# Tuning an antibody Fv against a putative HTH domain antitoxin

The residue to get to know on this bacterial putative HTH domain antitoxin is a helical lysine. In the starting complex, heavy-chain side chains gather around it while acidic light-chain residues pair with its charge.

Target sequence: MRVAVDLPNDFVEMLTEQAIAKEMRLAYALSLFKDARITIAKAAELAGITIYEFMAACKANRIPVIEVSREELVQELQSIGRHP

Starting Fv: VH: EVQLVESGGGLVQPGGSLRLSCAASGFTLSNYIMNWVRQAPGKGLEWVGEIASVLGLLTTHYAESVKGRFTISRDDSKNSLYLQMNSLKTEDTAVYYCARDPHDLSLPDFKPSDEAPWGQGTTVTVSS VL: DIVMTQTPLSLSVTPGQPASISCKSSQSVLFFPDISELNWVLQKPGQSPQRLIYEASNRFSGVPDRFSGSGSGTDFTLKISRVEAEDVGVYYCMQDLSLPTFGQGTKLEIK

This is the structural model for those sequences.
Amino acid sequence: MRVAVDLPNDFVEMLTEQAIAKEMRLAYALSLFKDARITIAKAAELAGITIYEFMAACKANRIPVIEVSREELVQELQSIGRHP
Amino acid sequence: EVQLVESGGGLVQPGGSLRLSCAASGFTLSNYIMNWVRQAPGKGLEWVGEIASVLGLLTTHYAESVKGRFTISRDDSKNSLYLQMNSLKTEDTAVYYCARDPHDLSLPDFKPSDEAPWGQGTTVTVSS
Amino acid sequence: DIVMTQTPLSLSVTPGQPASISCKSSQSVLFFPDISELNWVLQKPGQSPQRLIYEASNRFSGVPDRFSGSGSGTDFTLKISRVEAEDVGVYYCMQDLSLPTFGQGTKLEIK
Repeated sequence: MRVAVDLPNDFVEMLTEQAIAKEMRLAYALSLFKDARITIAKAAELAGITIYEFMAACKANRIPVIEVSREELVQELQSIGRHP
Repeated sequence: EVQLVESGGGLVQPGGSLRLSCAASGFTLSNYIMNWVRQAPGKGLEWVGEIASVLGLLTTHYAESVKGRFTISRDDSKNSLYLQMNSLKTEDTAVYYCARDPHDLSLPDFKPSDEAPWGQGTTVTVSS
Repeated sequence: DIVMTQTPLSLSVTPGQPASISCKSSQSVLFFPDISELNWVLQKPGQSPQRLIYEASNRFSGVPDRFSGSGSGTDFTLKISRVEAEDVGVYYCMQDLSLPTFGQGTKLEIK
């Protein structure tokens, strides 16, 4: 689904639309994950990044990731050849 | 060699302002969470705040005791971290350290480094 | 905030003897089942802090192997197998799963 938003120029005038969209998707995914509204796998998908990149973003934003289901984590790690 | 060097400490009156600097060498500062930690005379360590970025998203966090008064920034072109301290109080008197989190956020597994330096500290004294 | 509680707060040890410091967190600091965001920091007299242990059990570069960390979730221990004079100082545990917090510190002295 595509959603159009109007943003004040002062916040975004130094950024491309693609960069803004990418940052907005990541910020939204972090918010939903922090509130336990989506799984880490869904959050990474929403942000358009790998689960590892999403975990790094969680670390940087001080969002605990401990409630990740083991099944989801094992599945994602097997796609890149790693186990917890 | 991975190093952090703080500067900018000094004596300031309550209500005043001071800006601390932390120069990083031997690593790319923007790949890590960078922290300010302080230690009041005769007291333990207290985390002050942090700055990081992942995929262009810049984040800062602050201890409740300094929120609204302190601002952390960095200049990636100078590989330097800053702490702007405003509305200083006597309880802000401390040695201020910059410290690097061990996790390299640019790596796929954000593998922790076994080097995570602290600077030597810079002293801030707030008194009339 | 996650509260970190250290015991003991002061420790006096005969050189060559072992030492043990406990750290308990008010909440789990697990990142994944086998990864705890728990750190140990040493501050020697007159010096800046130095990191000893990350992720509960991994030593930083240059830290002697007589230092070992253990524990998971909420209960952690730092052990020094044979205390030396250079080990004098204050030991802090610190979690960085959420906004970082330090324990109150454990002062280690030689008797």

All structures and binding changes here come from computational prediction, with nothing measured. Numbering is sequential along each chain. Binder residues are marked heavy or light, and unmarked residues are the target's.

## 1. Heavy V54L and heavy T59Y

The heavy V54L/T59Y variant is predicted to bind less tightly than the parent sequence. Heavy V54 rests against A56 and A57, while heavy T59 touches N61 and hydrogen-bonds to the A60 backbone. Larger side chains may crowd this helix, but the variant has no reliable pose to confirm it.

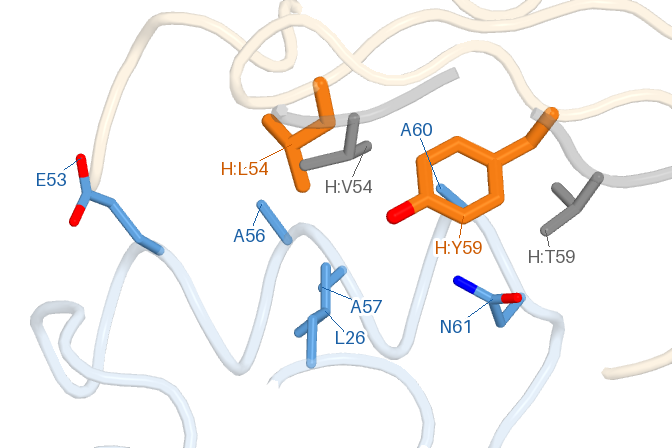
Heavy V54L and T59Y near A56, A57, A60 and N61, with old side chains gray, new ones orange and target residues blue. Only one of the repeated predictions is pictured each time, with dashes for its possible hydrogen bonds; the text counts only contacts that most of the models share.

## 2. Heavy L57I and light S98G

With heavy L57I and light S98G, predicted binding gets better. Heavy 57 trades contact with L26 for E23, while light 98 only grazes R62 either way. Heavy I33 also loosens from A60. Isoleucine's shape or glycine's flexibility could be helping, and both mutations enter the parent sequence.

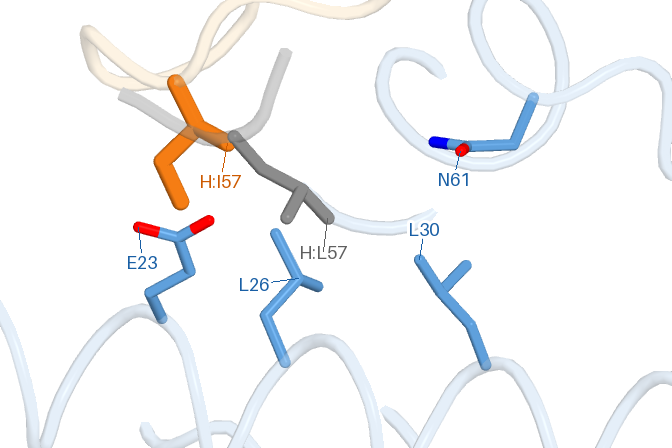
Heavy L57I beside E23 and L26.

## 3. Heavy H103D and light F32I

Against the parent sequence, heavy H103D with light F32I roughly ties on predicted affinity. The aspartate adds a salt bridge to K59. Light F32 reaches M55, V65, S69 and R70, but isoleucine keeps only V65. Gain and loss may cancel, and neither mutation is kept.

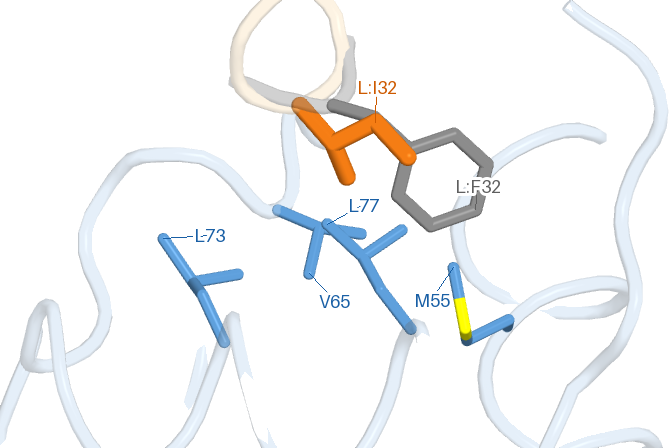
Light F32I near M55 and V65, with the old binder laid onto the new pose.

## 4. Heavy V54N and light P33Q

Heavy V54N with light P33Q is predicted to be strongly affinity-reducing. In the parent sequence, the valine covers A56 and A57, and the proline lies against I66 and V68. Polar amides plausibly suit these nonpolar patches poorly, though the variant cannot be placed reliably and the blame cannot be divided.

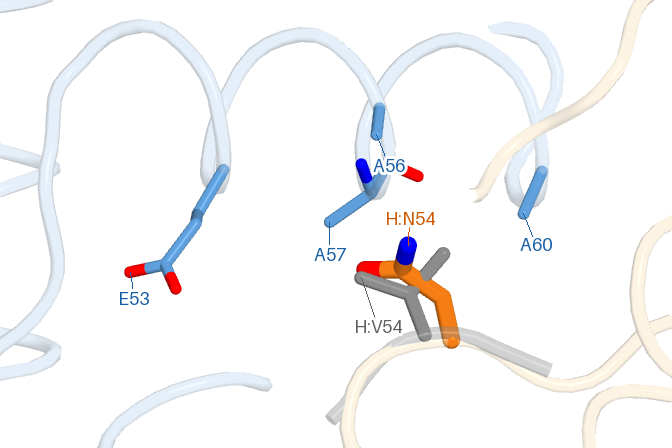
Heavy V54N near A56 and A57.

## 5. Heavy L105T and light L97K

The variant carrying heavy L105T and light L97K is expected to bind about as tightly as the parent sequence, which stays. Heavy 105 gives up K59 and merely brushes A56. Lysine at light 97 still meets P64, presumably through its hydrocarbon stem. Nearby, light F31 trades packing against V65 for R62, and light D96 gains a salt bridge to R62.

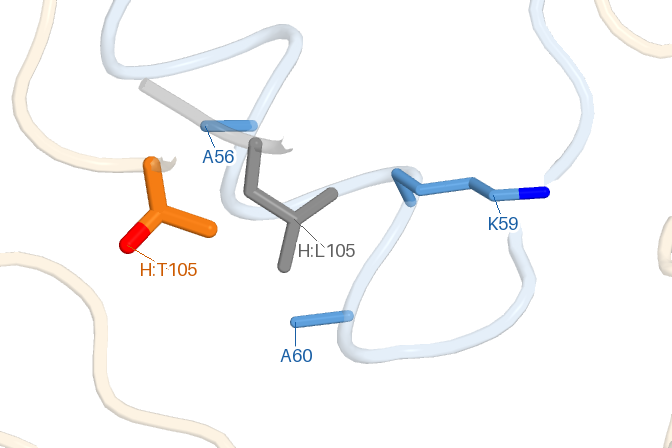
Heavy L105T beside A56, K59 and A60.

## 6. Heavy I33W and light I35Q

With heavy I33W and light I35Q, modelled binding gets worse. Tryptophan makes firmer contact with A60 than isoleucine does, but glutamine loses light I35's hold on R70. Light P100 also leaves R62. The lost packing may outweigh new backbone hydrogen bonds from light F31 to I66 and light G98 to R62.

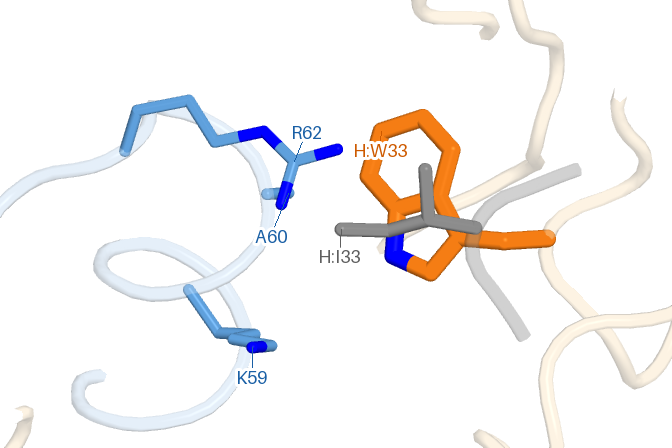
Heavy I33W near K59, A60 and R62.

## 7. Heavy L107A and heavy P108F

Heavy L107A/P108F comes out about level on predicted affinity and is not kept. Both original residues engage Y52, the leucine by a backbone hydrogen bond and the proline by packing. Alanine finds no lasting partner, while phenylalanine settles against M55, A56 and K59. It looks like an even trade of patches.

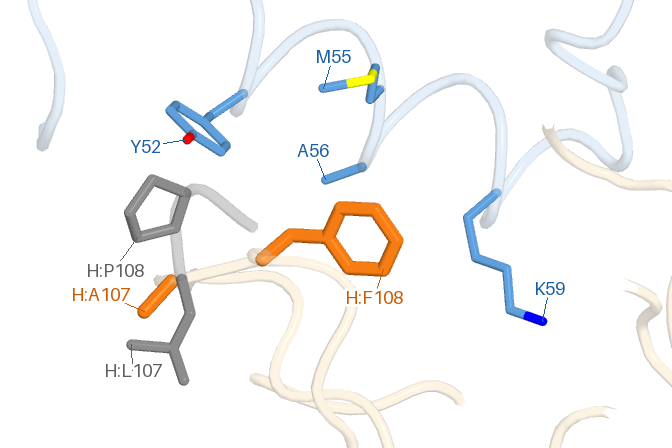
Heavy L107A and P108F near Y52, M55, A56 and K59, with the old binder laid onto the new pose.

## 8. Heavy V54I and heavy P108L

Heavy V54I/P108L is computed to be an affinity-reducing change. Isoleucine still covers A56 and A57, but leucine only skims Y52 and R82. Gains elsewhere, including a salt bridge from light D34 to R70, do not rescue it. Since step 7 tolerates losing Y52 contacts, extra bulk at heavy 54 is a reasonable suspect, though unproven.

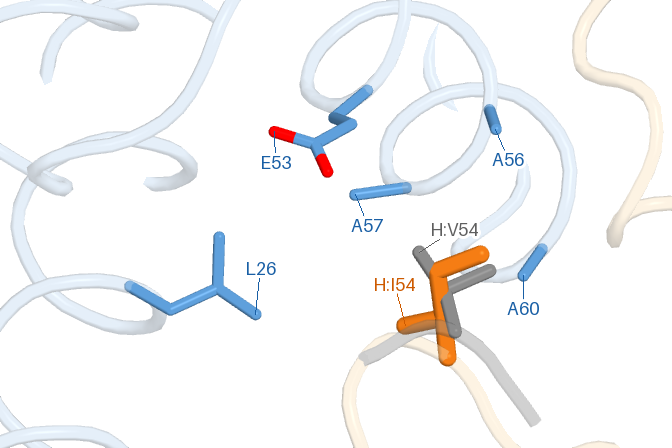
Heavy V54I near E53, A56 and A57.

## 9. Heavy P108M and heavy P112A

The heavy P108M/P112A variant is predicted to bind about as tightly as the parent sequence, so neither mutation carries forward. Methionine preserves the Y52 contact, alanine gives up only a glancing touch on R70, and light F31 adds a backbone hydrogen bond to I66. Neither proline seems essential.

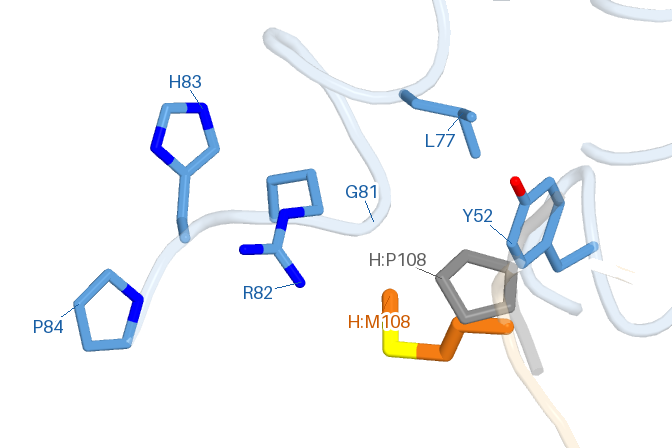
Heavy P108M near Y52 and L77.

## 10. Heavy H103D and light F31W

As for heavy H103D with light F31W, predicted binding stays about where it is. Aspartate replaces histidine's packing against K59 with a salt bridge. Tryptophan covers the same C58, K59 and I63 to V65 surface as phenylalanine, and adds a backbone hydrogen bond to I66. Another acid may offer K59 little, given that light E37 pairs with it from the start. The parent sequence stands.

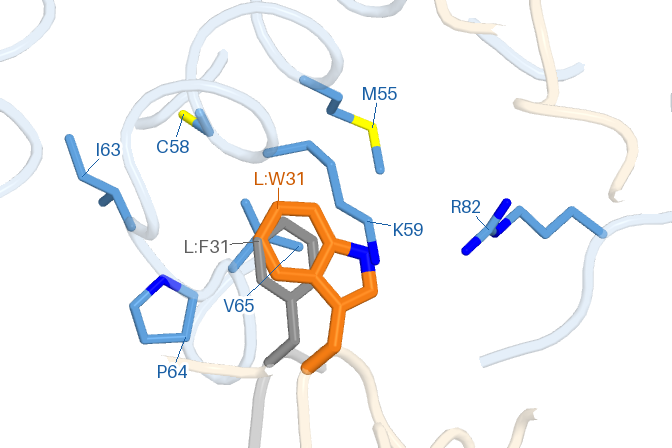
Light F31W among C58, K59, I63, P64 and V65.

## 11. Heavy I33Y and heavy L55Y

Against the parent sequence, heavy I33Y/L55Y loses heavily on predicted affinity. Heavy L55 nestles among K22, I49 and E53, whereas heavy I33 sits at the edge of K59, A60 and R62. Tyrosine could be too bulky at either site, but without a trustworthy pose the contacts cannot say.

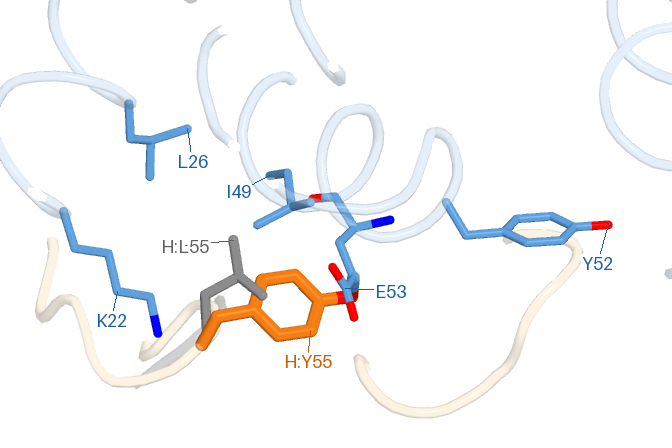
Heavy L55Y near K22, I49 and E53.

## 12. Light F32M and light P33R

Light F32M/P33R is predicted to be affinity-enhancing and becomes the parent sequence. Methionine retains M55, S69 and R70 while exchanging V65 for L73. Where proline simply rests against I66 and V68, arginine lies along V68 and S69, hydrogen-bonds to the E67 backbone and forms a salt bridge with E72.

It also pairs backbone to backbone with V68, possibly using the amide hydrogen that proline lacks. Next door, light D34 gains packing and a hydrogen bond with R70. This network is a likely explanation, although methionine may contribute too.

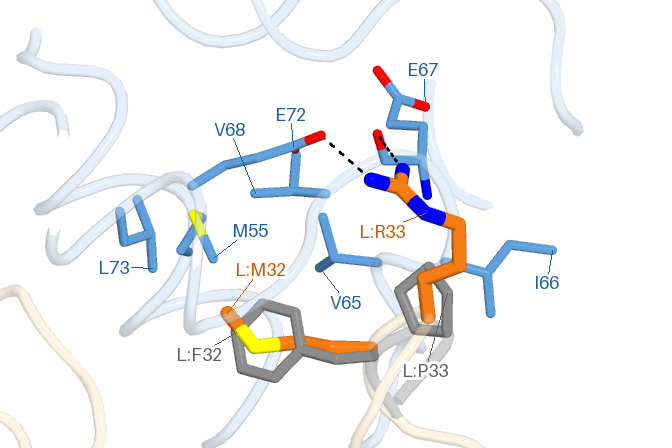
Light F32M and P33R near M55, E67, V68, E72 and L73.

## 13. Heavy D109W and light E37D

The variant with heavy D109W and light E37D is expected to bind about as tightly as the parent sequence and is set aside. Tryptophan exchanges a backbone hydrogen bond to R70 for hydrophobic contact with V74 and L77, while the shorter acid still reaches K59. Heavy P108 loses L77 and heavy I33 loses K59, perhaps offsetting the new packing.

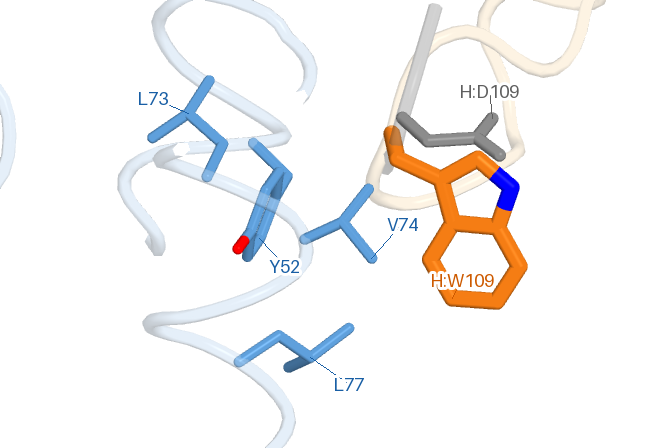
Heavy D109W beside V74 and L77.

## 14. Heavy H103N and light L97V

With heavy H103N and light L97V, predicted binding gets better, and both join the parent sequence. Asparagine has less contact with K59 than histidine does, and valine sits against P64 just as leucine does. The contacts do not explain this gain.

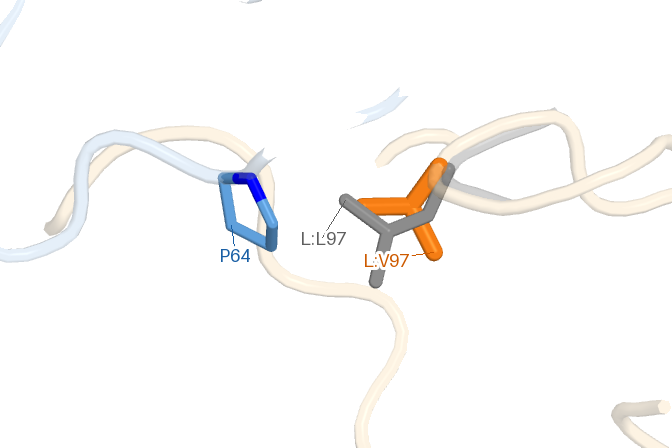
Light L97V beside P64.

## 15. Heavy F110Y and heavy K111V

Heavy F110Y/K111V roughly ties with the parent sequence on predicted affinity and is not adopted. Tyrosine keeps the contacts with M55, A56, K59 and R70 and adds a hydrogen bond to the A56 backbone. Heavy L105 also picks up A56, while heavy 111 stays marginal to R70. The new bond may only repay the cost of taking a hydroxyl out of water.

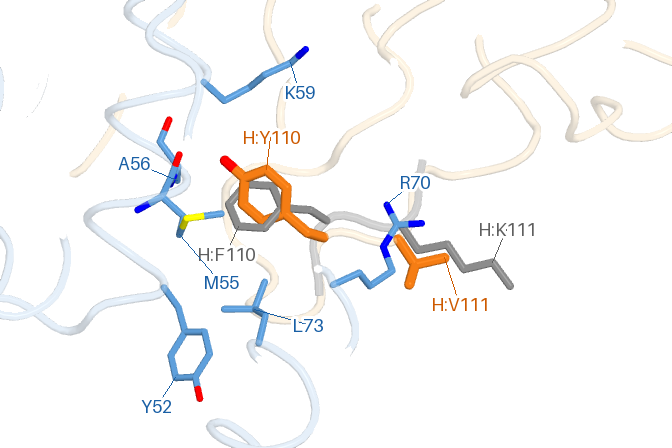
Heavy F110Y and K111V near M55, A56, K59 and R70.

## The resulting design

The best design comes from step 14 and is predicted to bind far better than the start, with moderate confidence in its modelled interface. It carries heavy L57I and H103N, plus light F32M, P33R, L97V and S98G.

Final Fv: VH: EVQLVESGGGLVQPGGSLRLSCAASGFTLSNYIMNWVRQAPGKGLEWVGEIASVLGILTTHYAESVKGRFTISRDDSKNSLYLQMNSLKTEDTAVYYCARDPNDLSLPDFKPSDEAPWGQGTTVTVSS VL: DIVMTQTPLSLSVTPGQPASISCKSSQSVLFMRDISELNWVLQKPGQSPQRLIYEASNRFSGVPDRFSGSGSGTDFTLKISRVEAEDVGVYYCMQDVGLPTFGQGTKLEIK

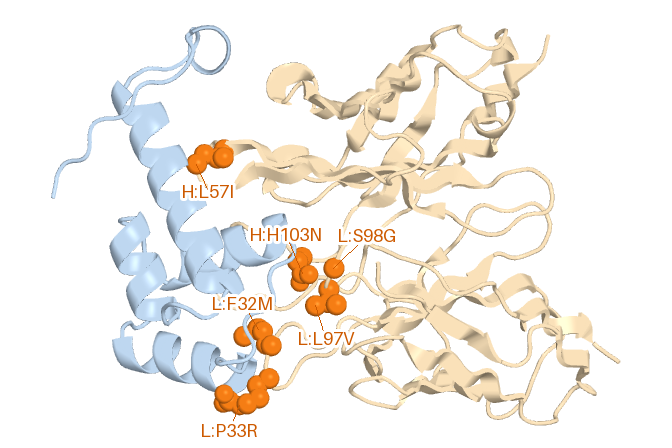
The whole final complex, with the target pale blue, the binder pale orange and side chains that differ from the start as orange spheres.

## What this target wants

The predictions favor nonpolar packing around K59, supplied by aromatic heavy F110 and light F31, with an acid at light 37 for its charge. Heavy E50 and light E55 likewise pair with R62 and R70. Aliphatic side chains at heavy 54, 55 and 57 suit the target's helices, and valine at light 97 is enough to cover P64.

Along V65 to E72, the favored arrangement is light CDR1 hydrogen-bonding to the target backbone, with methionine at light 32, arginine at light 33 reaching E72, and light I35 against R70.

The predictions discourage larger or polar residues at heavy 54, bulky aromatics at heavy 33 and 55, and glutamine at light 33 or 35, although each warning rests on paired mutations. An extra acid beside K59 and the mutations across heavy 107 to 112 bring no clear predicted gain.